Interviewer: What is the target?

Designer: A phage XkdN-like tail assembly chaperone (TAC) from Megasphaera, possibly just one domain of it. The site spans several helices and a neighbouring loop.

Interviewer: The target sequence is: MNLVDALLAADADKITAKQTEDYEVKRLSKLLGVPFILHLQEIKFRRIKELQDMATKRKKGRAPEVDYMELAASCLAEGIANEEFNDPRVLKRFKATTKEDLFTKILTSGEVTKISEKIGDLSGMDKSEEEFEEVKN

The starting nanobody, numbered sequentially along its chain, is: QVQLVESGGGLVQPGGSLRLSCAASGFTFSDYAMNWYRQVPGQGLEWVTSINFLYFRFYADSVKGRFTVSRDNPKSTVSLQMNSLKPEDTGVYYCMAQNEENKTLKHWGQGTQVTVSS

Co-folded model of the target and the binder:
Amino acid sequence: MNLVDALLAADADKITAKQTEDYEVKRLSKLLGVPFILHLQEIKFRRIKELQDMATKRKKGRAPEVDYMELAASCLAEGIANEEFNDPRVLKRFKATTKEDLFTKILTSGEVTKISEKIGDLSGMDKSEEEFEEVKN
Amino acid sequence: QVQLVESGGGLVQPGGSLRLSCAASGFTFSDYAMNWYRQVPGQGLEWVTSINFLYFRFYADSVKGRFTVSRDNPKSTVSLQMNSLKPEDTGVYYCMAQNEENKTLKHWGQGTQVTVSS
Repeated sequence: MNLVDALLAADADKITAKQTEDYEVKRLSKLLGVPFILHLQEIKFRRIKELQDMATKRKKGRAPEVDYMELAASCLAEGIANEEFNDPRVLKRFKATTKEDLFTKILTSGEVTKISEKIGDLSGMDKSEEEFEEVKN
Repeated sequence: QVQLVESGGGLVQPGGSLRLSCAASGFTFSDYAMNWYRQVPGQGLEWVTSINFLYFRFYADSVKGRFTVSRDNPKSTVSLQMNSLKPEDTGVYYCMAQNEENKTLKHWGQGTQVTVSS
């Protein structure tokens, strides 16, 4: 069976499915008295590159300037699948206009960084370029 | 006390490889973008590569395809794999940490010498 035959026989939904992970924000669980669990999901390569480009200013020969809050908030909005955060009553309660805005208001800076890092891990961003090239010999 | 310590520099022939490492302490490593700069003889300080908190990697045109930056947040280290080294890569390589939220908050290492010569 060749690669084409294998791809045609495969379950396409499983091949294209986003990687996911549940992540508990323990501080909020304690405050709320119920488990505060985020349903984290992979951000696909093309989309994560778009988010990066939108948050980055580039000048030739100089280090890129990345707007951390813009990039982190966008990654949270894309990488957190929970539908609860779309509820307009929740948004109004915390004076948030968007899901992005809500996360920056209810999460600490440390939580934003750690959750974004986990979303990056799910998206394969922490892998060494060397791992991707070990086959080419 | 904030500290960045580079290591792995040395003398290598053209076409050779070196791996630089930078060990960080005294700050929350995951909050910082990590950078490599170099002081090349006859030129000012030159940006080489960066890796941000989401592991996005950026390279100067002069090193693309030859250099690879990586970070290990649990160990608070950033590494620079330098392949296909050229004489123009000779210089002192500095590790620099820049806070992602407060861009004026920067920490510099002491530098490590890389010499590419026959």

How are mutants judged?

Designer: All structures and binding effects are computed, not measured.

Interviewer: The nanobody's L54, in CDR2, rests against target L71, C75 and S116. Does L54->S make a better binder?

Designer: No, a predicted worse one, with no reliable pose. Serine probably cannot replace leucine's hydrophobic packing there.

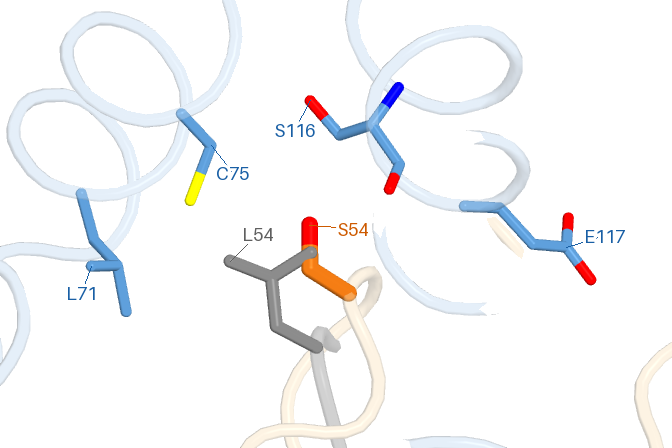
L54->S near target L71, C75 and S116, with the old side chain gray, the new orange and target residues blue. Dashes in these pictures mark polar contacts in a single prediction; only those that persist from model to model count as bonds in the text.

Interviewer: Take F58->E with Q98->E. In CDR2, F58 touches target Q52, P64 and V66; Q98, in CDR3, has no steady partner. Will this mutant bind worse?

Designer: No, about equally in the prediction, so neither mutation stays. E58 forms a salt bridge with target R58 but also sits near the negative D53, perhaps cancelling the gain. E98 finds no steady partner either.

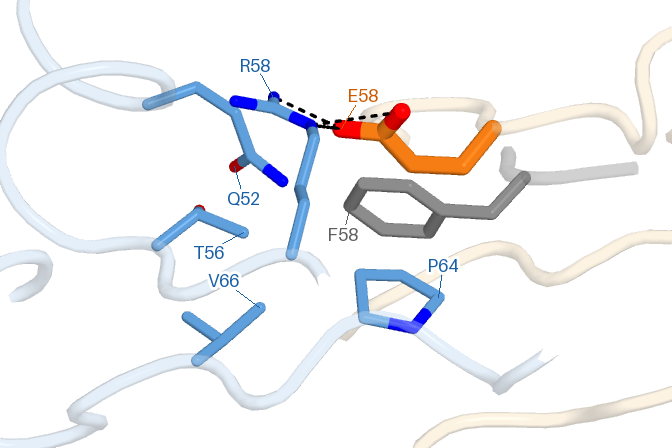
F58->E near target Q52, R58, P64 and V66.

Interviewer: Y55, in CDR2, hydrogen-bonds to target E117 and lies against M125 and D126. Would you keep Y55->L or drop it?

Designer: Drop it; predicted binding suffers and the pose is uncertain. This arrangement may depend on tyrosine's hydroxyl or ring.

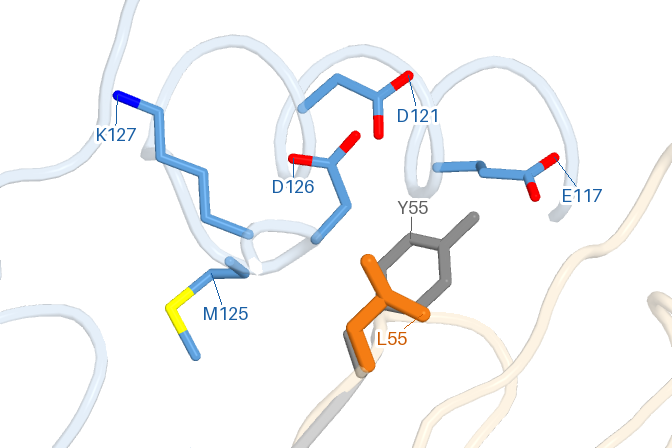
Y55->L laid onto the earlier pose, near target E117, M125 and D126.

Interviewer: Does F58->H, replacing the ring against target Q52, P64 and V66, improve binding?

Designer: No, it is predicted to weaken it, and no dependable pose emerges. Histidine may offer neither phenylalanine's packing nor glutamate's charge.

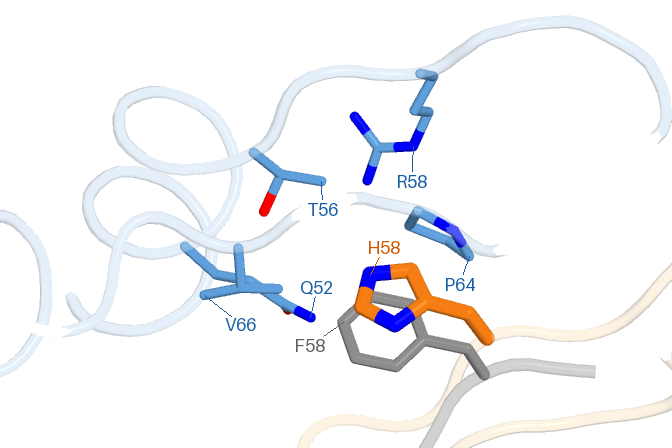
F58->H near target Q52, R58, P64 and V66.

Interviewer: The nanobody's N52, in CDR2, only grazes target V66 and L71. Is N52->V going to bind worse?

Designer: No, better by prediction, and it becomes the running best. Valine itself just brushes V66, so the effect may be indirect, through loop shape. Nanobody F53 gains target T113, and the backbone of nanobody R57 hydrogen-bonds to target Q52, though framework N73 loses its bond to target E117.

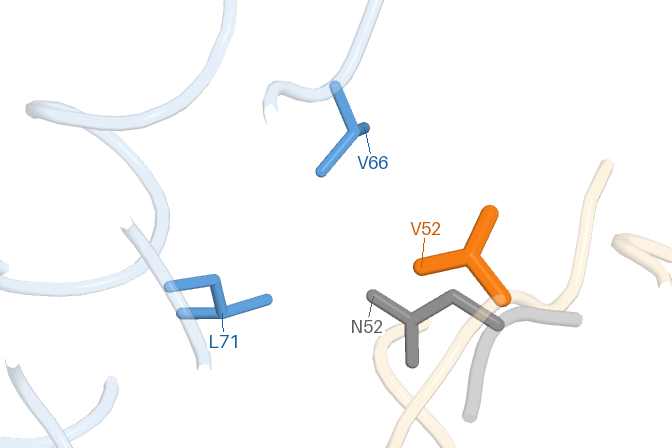
N52->V near target V66 and L71.

Interviewer: Now Y55->L with E100->Y. Y55 lies against target M125 and D126, and E100, in CDR3, against Y68. Keep or drop?

Designer: Keep both; modelled binding improves, making this the running best. The pose shifts, L55 meets target I48, G120 and M125, and Y100 still touches Y68, now joined by nanobody A33 and V52. An aromatic neighbour plausibly suits Y68, but this mutant alone cannot divide the credit.

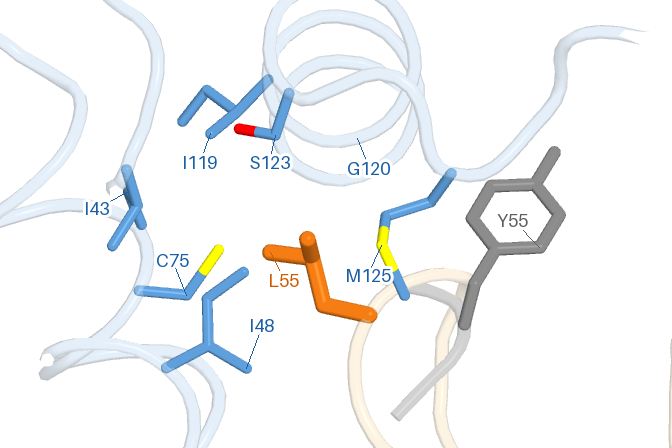
Y55->L near target I48, G120 and M125, with the old binder laid onto the new pose.

Interviewer: F56, in CDR2, sits among target I48, Q52, L71 and C75. Does F56->H make a better binder?

Designer: No, a far worse one in the prediction. Histidine keeps most of those neighbours and hydrogen-bonds to Q52, but the pose shifts and nanobody L55 leaves target I48 and G120. This largely hydrophobic pocket probably tolerates a polar ring poorly.

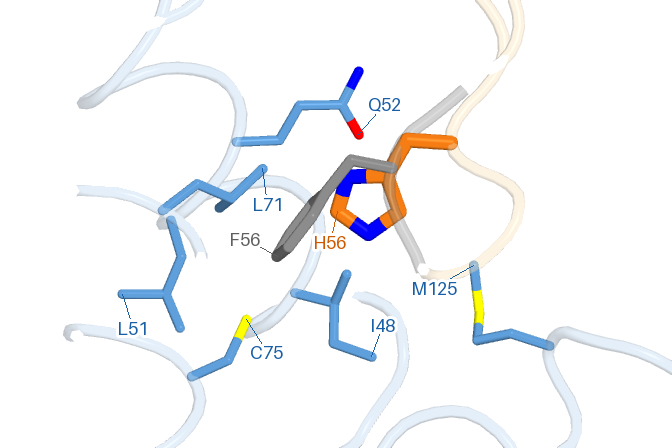
F56->H near target I48, Q52, L71 and C75.

Interviewer: Consider S30->D with F56->Y. S30, in CDR1, hardly reaches target T113 and E117, while F56 occupies that pocket. Will binding be worse?

Designer: Yes, far worse as computed, with no trustworthy pose. The hydroxyl may not fit the pocket, or the aspartate may repel E117; the two cannot be separated.

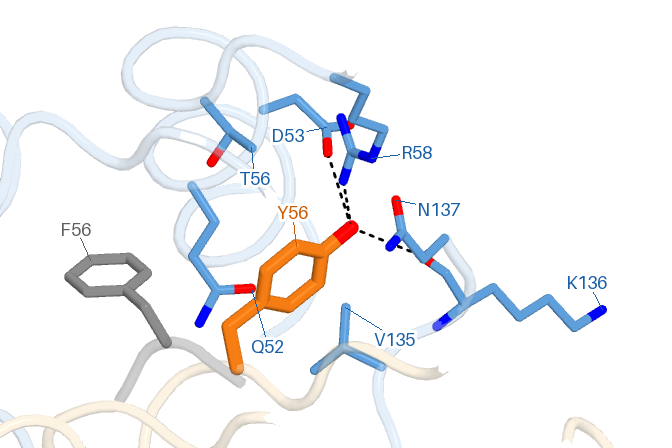
F56->Y with target Q52, D53, T56 and R58.

Interviewer: E101, in CDR3, hydrogen-bonds to target S109. Would you keep E101->A?

Designer: Either way; predicted binding hardly shifts, and E101 stays. Alanine makes no steady contact, so that bond seems to contribute little.

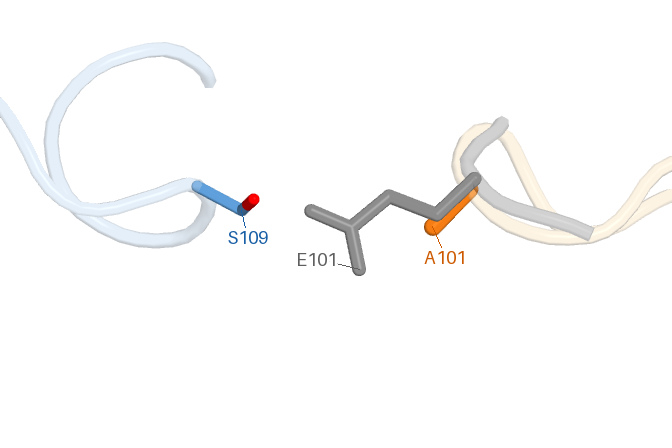
E101->A near target S109.

Interviewer: L55 touches target I48, G120 and M125. Does the reversal, L55->Y, help?

Designer: No, predicted binding is about the same, so leucine stays. In a shifted pose, tyrosine hydrogen-bonds to the backbone of target S116, E117 and G120. Since either residue serves here, E100->Y probably supplied the earlier pair's gain.

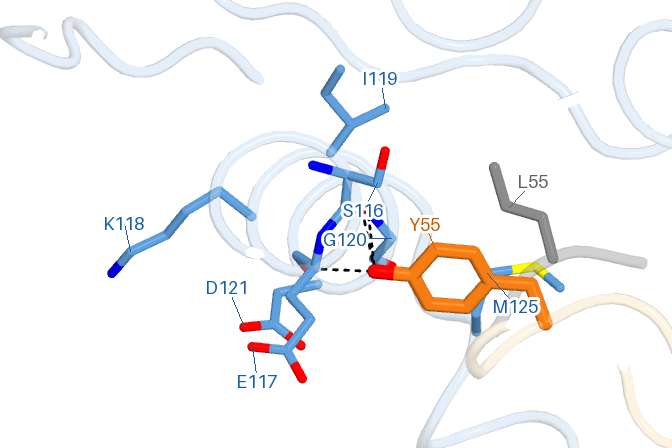
L55->Y near target S116, E117, G120 and M125.

Interviewer: L54 now rests against target D126. Is L54->S going to bind worse in this setting?

Designer: No, it is expected to bind better and becomes the running best. Serine hydrogen-bonds to target E117 and D121, while nanobody F56 gains target L51. The changed pose apparently moved position 54 from hydrophobic to acidic surroundings, where a small hydrogen-bond donor fits.

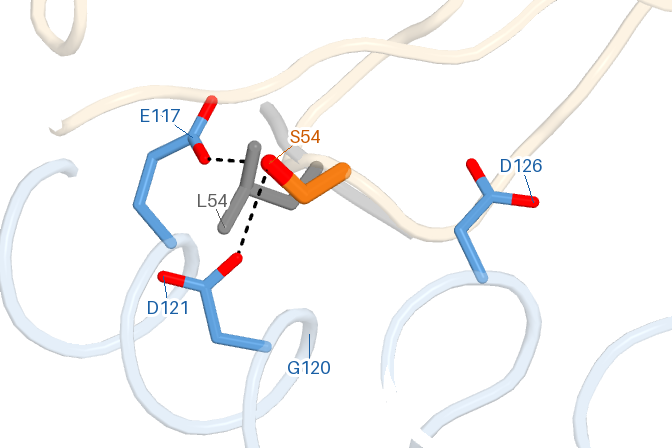
L54->S near target E117, D121 and D126.

Interviewer: F56 is now against target I48, L51, Q52 and L71. Keep or drop F56->P?

Designer: Drop it; predicted binding suffers badly, with no convincing pose. Proline removes the aromatic ring and may also distort the loop.

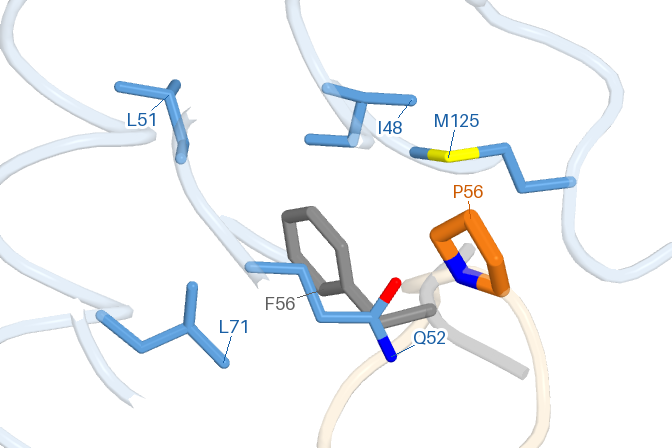
F56->P near target I48, L51, Q52 and L71.

Interviewer: F53, in CDR2, contacts target Y68, L71, A72, T113, S116 and E117. Does F53->W make a better binder?

Designer: No, a far worse one by prediction. Tryptophan retains most of those contacts, but the pose moves. Nanobody S54 loses its bond to target D121, and framework R71 its salt bridge to target E117. The larger ring is probably too bulky.

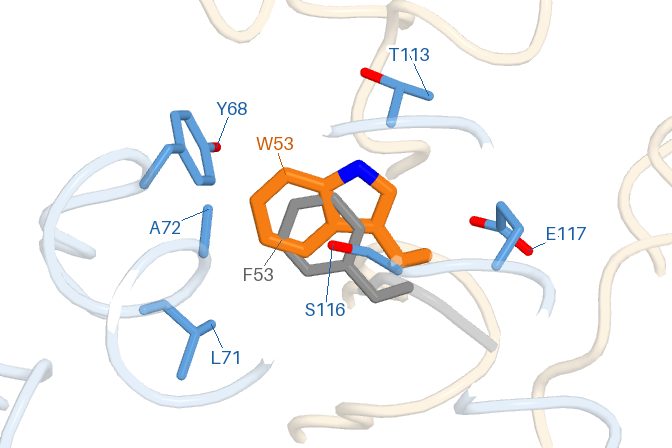
F53->W near target Y68, L71, A72, T113 and S116.

Interviewer: Will F56->A, removing the ring from target I48, L51, Q52 and L71, bind worse?

Designer: Yes, modelled binding is worse. Alanine reaches only Q52, and the nanobody's R57 backbone no longer bonds to that residue. An unfilled pocket is the likely cost, though a smaller one than histidine or proline incurred.

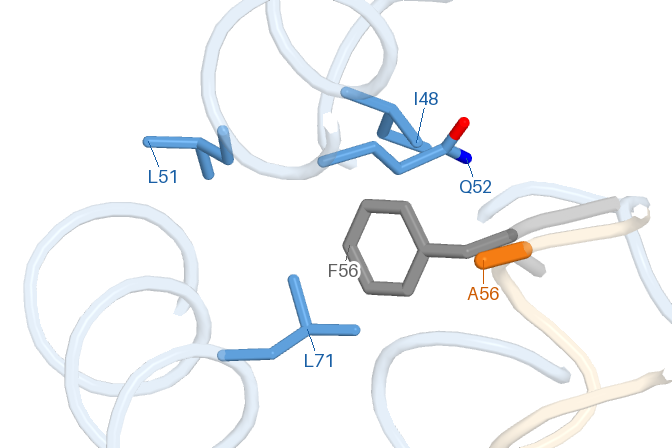
F56->A near target I48, L51, Q52 and L71.

Interviewer: With S54 in place, L55 touches target I48, G120 and S123. Keep or drop L55->Y?

Designer: Drop it; predicted binding falls this time. Tyrosine hydrogen-bonds to target S116 and reaches C75 and M125, but nanobody F53, S54 and F56 lose target S116, D121 and L51 respectively. Its bulk may now disturb its neighbours.

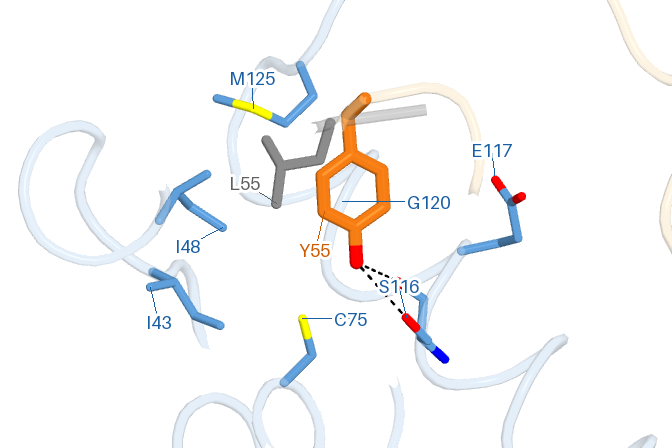
L55->Y near target I48, C75, S116, G120 and M125.

Interviewer: F58 lies against target Q52, T56, P64 and V66. Does F58->E alone make a better binder?

Designer: Yes, the prediction improves, and it is carried forward. Glutamate hydrogen-bonds to target Q52, forms a salt bridge with target R58 and still touches P64, although nanobody S54 loses target D121. The earlier closeness to target D53 is absent, which may help, but that mutant also had Q98->E and a different background.

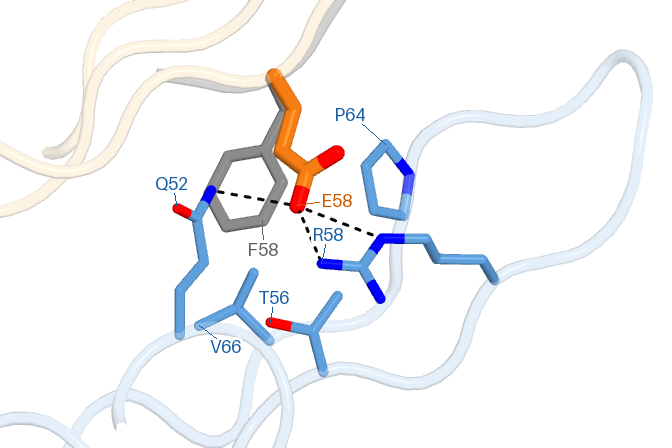
F58->E near target Q52, T56, R58 and P64.

Interviewer: Which design is best overall?

Designer: That last one, carrying N52->V, L54->S, Y55->L, F58->E and E100->Y. It is predicted to bind far better than the start, with a confidently modelled interface.

Its sequence is: QVQLVESGGGLVQPGGSLRLSCAASGFTFSDYAMNWYRQVPGQGLEWVTSIVFSLFREYADSVKGRFTVSRDNPKSTVSLQMNSLKPEDTGVYYCMAQNYENKTLKHWGQGTQVTVSS

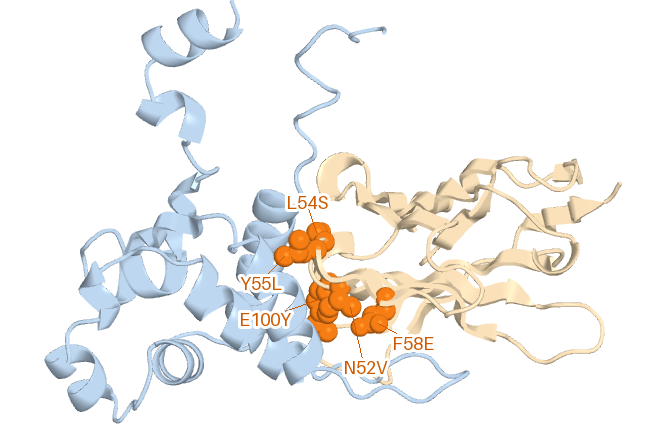
The final complex, with the target pale blue, the nanobody pale orange and the changed side chains as orange spheres.

Interviewer: What does this target want from a binder?

Designer: The predictions favor a CDR2 anchored by two phenylalanines: F53 against target Y68, L71 and A72, and F56 against target I48, L71 and C75. Around them, they favor valine at 52, a small hydrogen-bond donor at 54 facing target E117, leucine at 55 and an acid at 58 facing target R58. In CDR3, tyrosine at 100 suits target Y68, while the side chain at 101 matters little.

They disfavor a larger ring at 53, histidine at 58, and anything polar, small or backbone-constraining at 56. Preferences at 54, 55 and possibly 58 depend on the surrounding design, so a mutation rejected in one pose can be worth revisiting in another.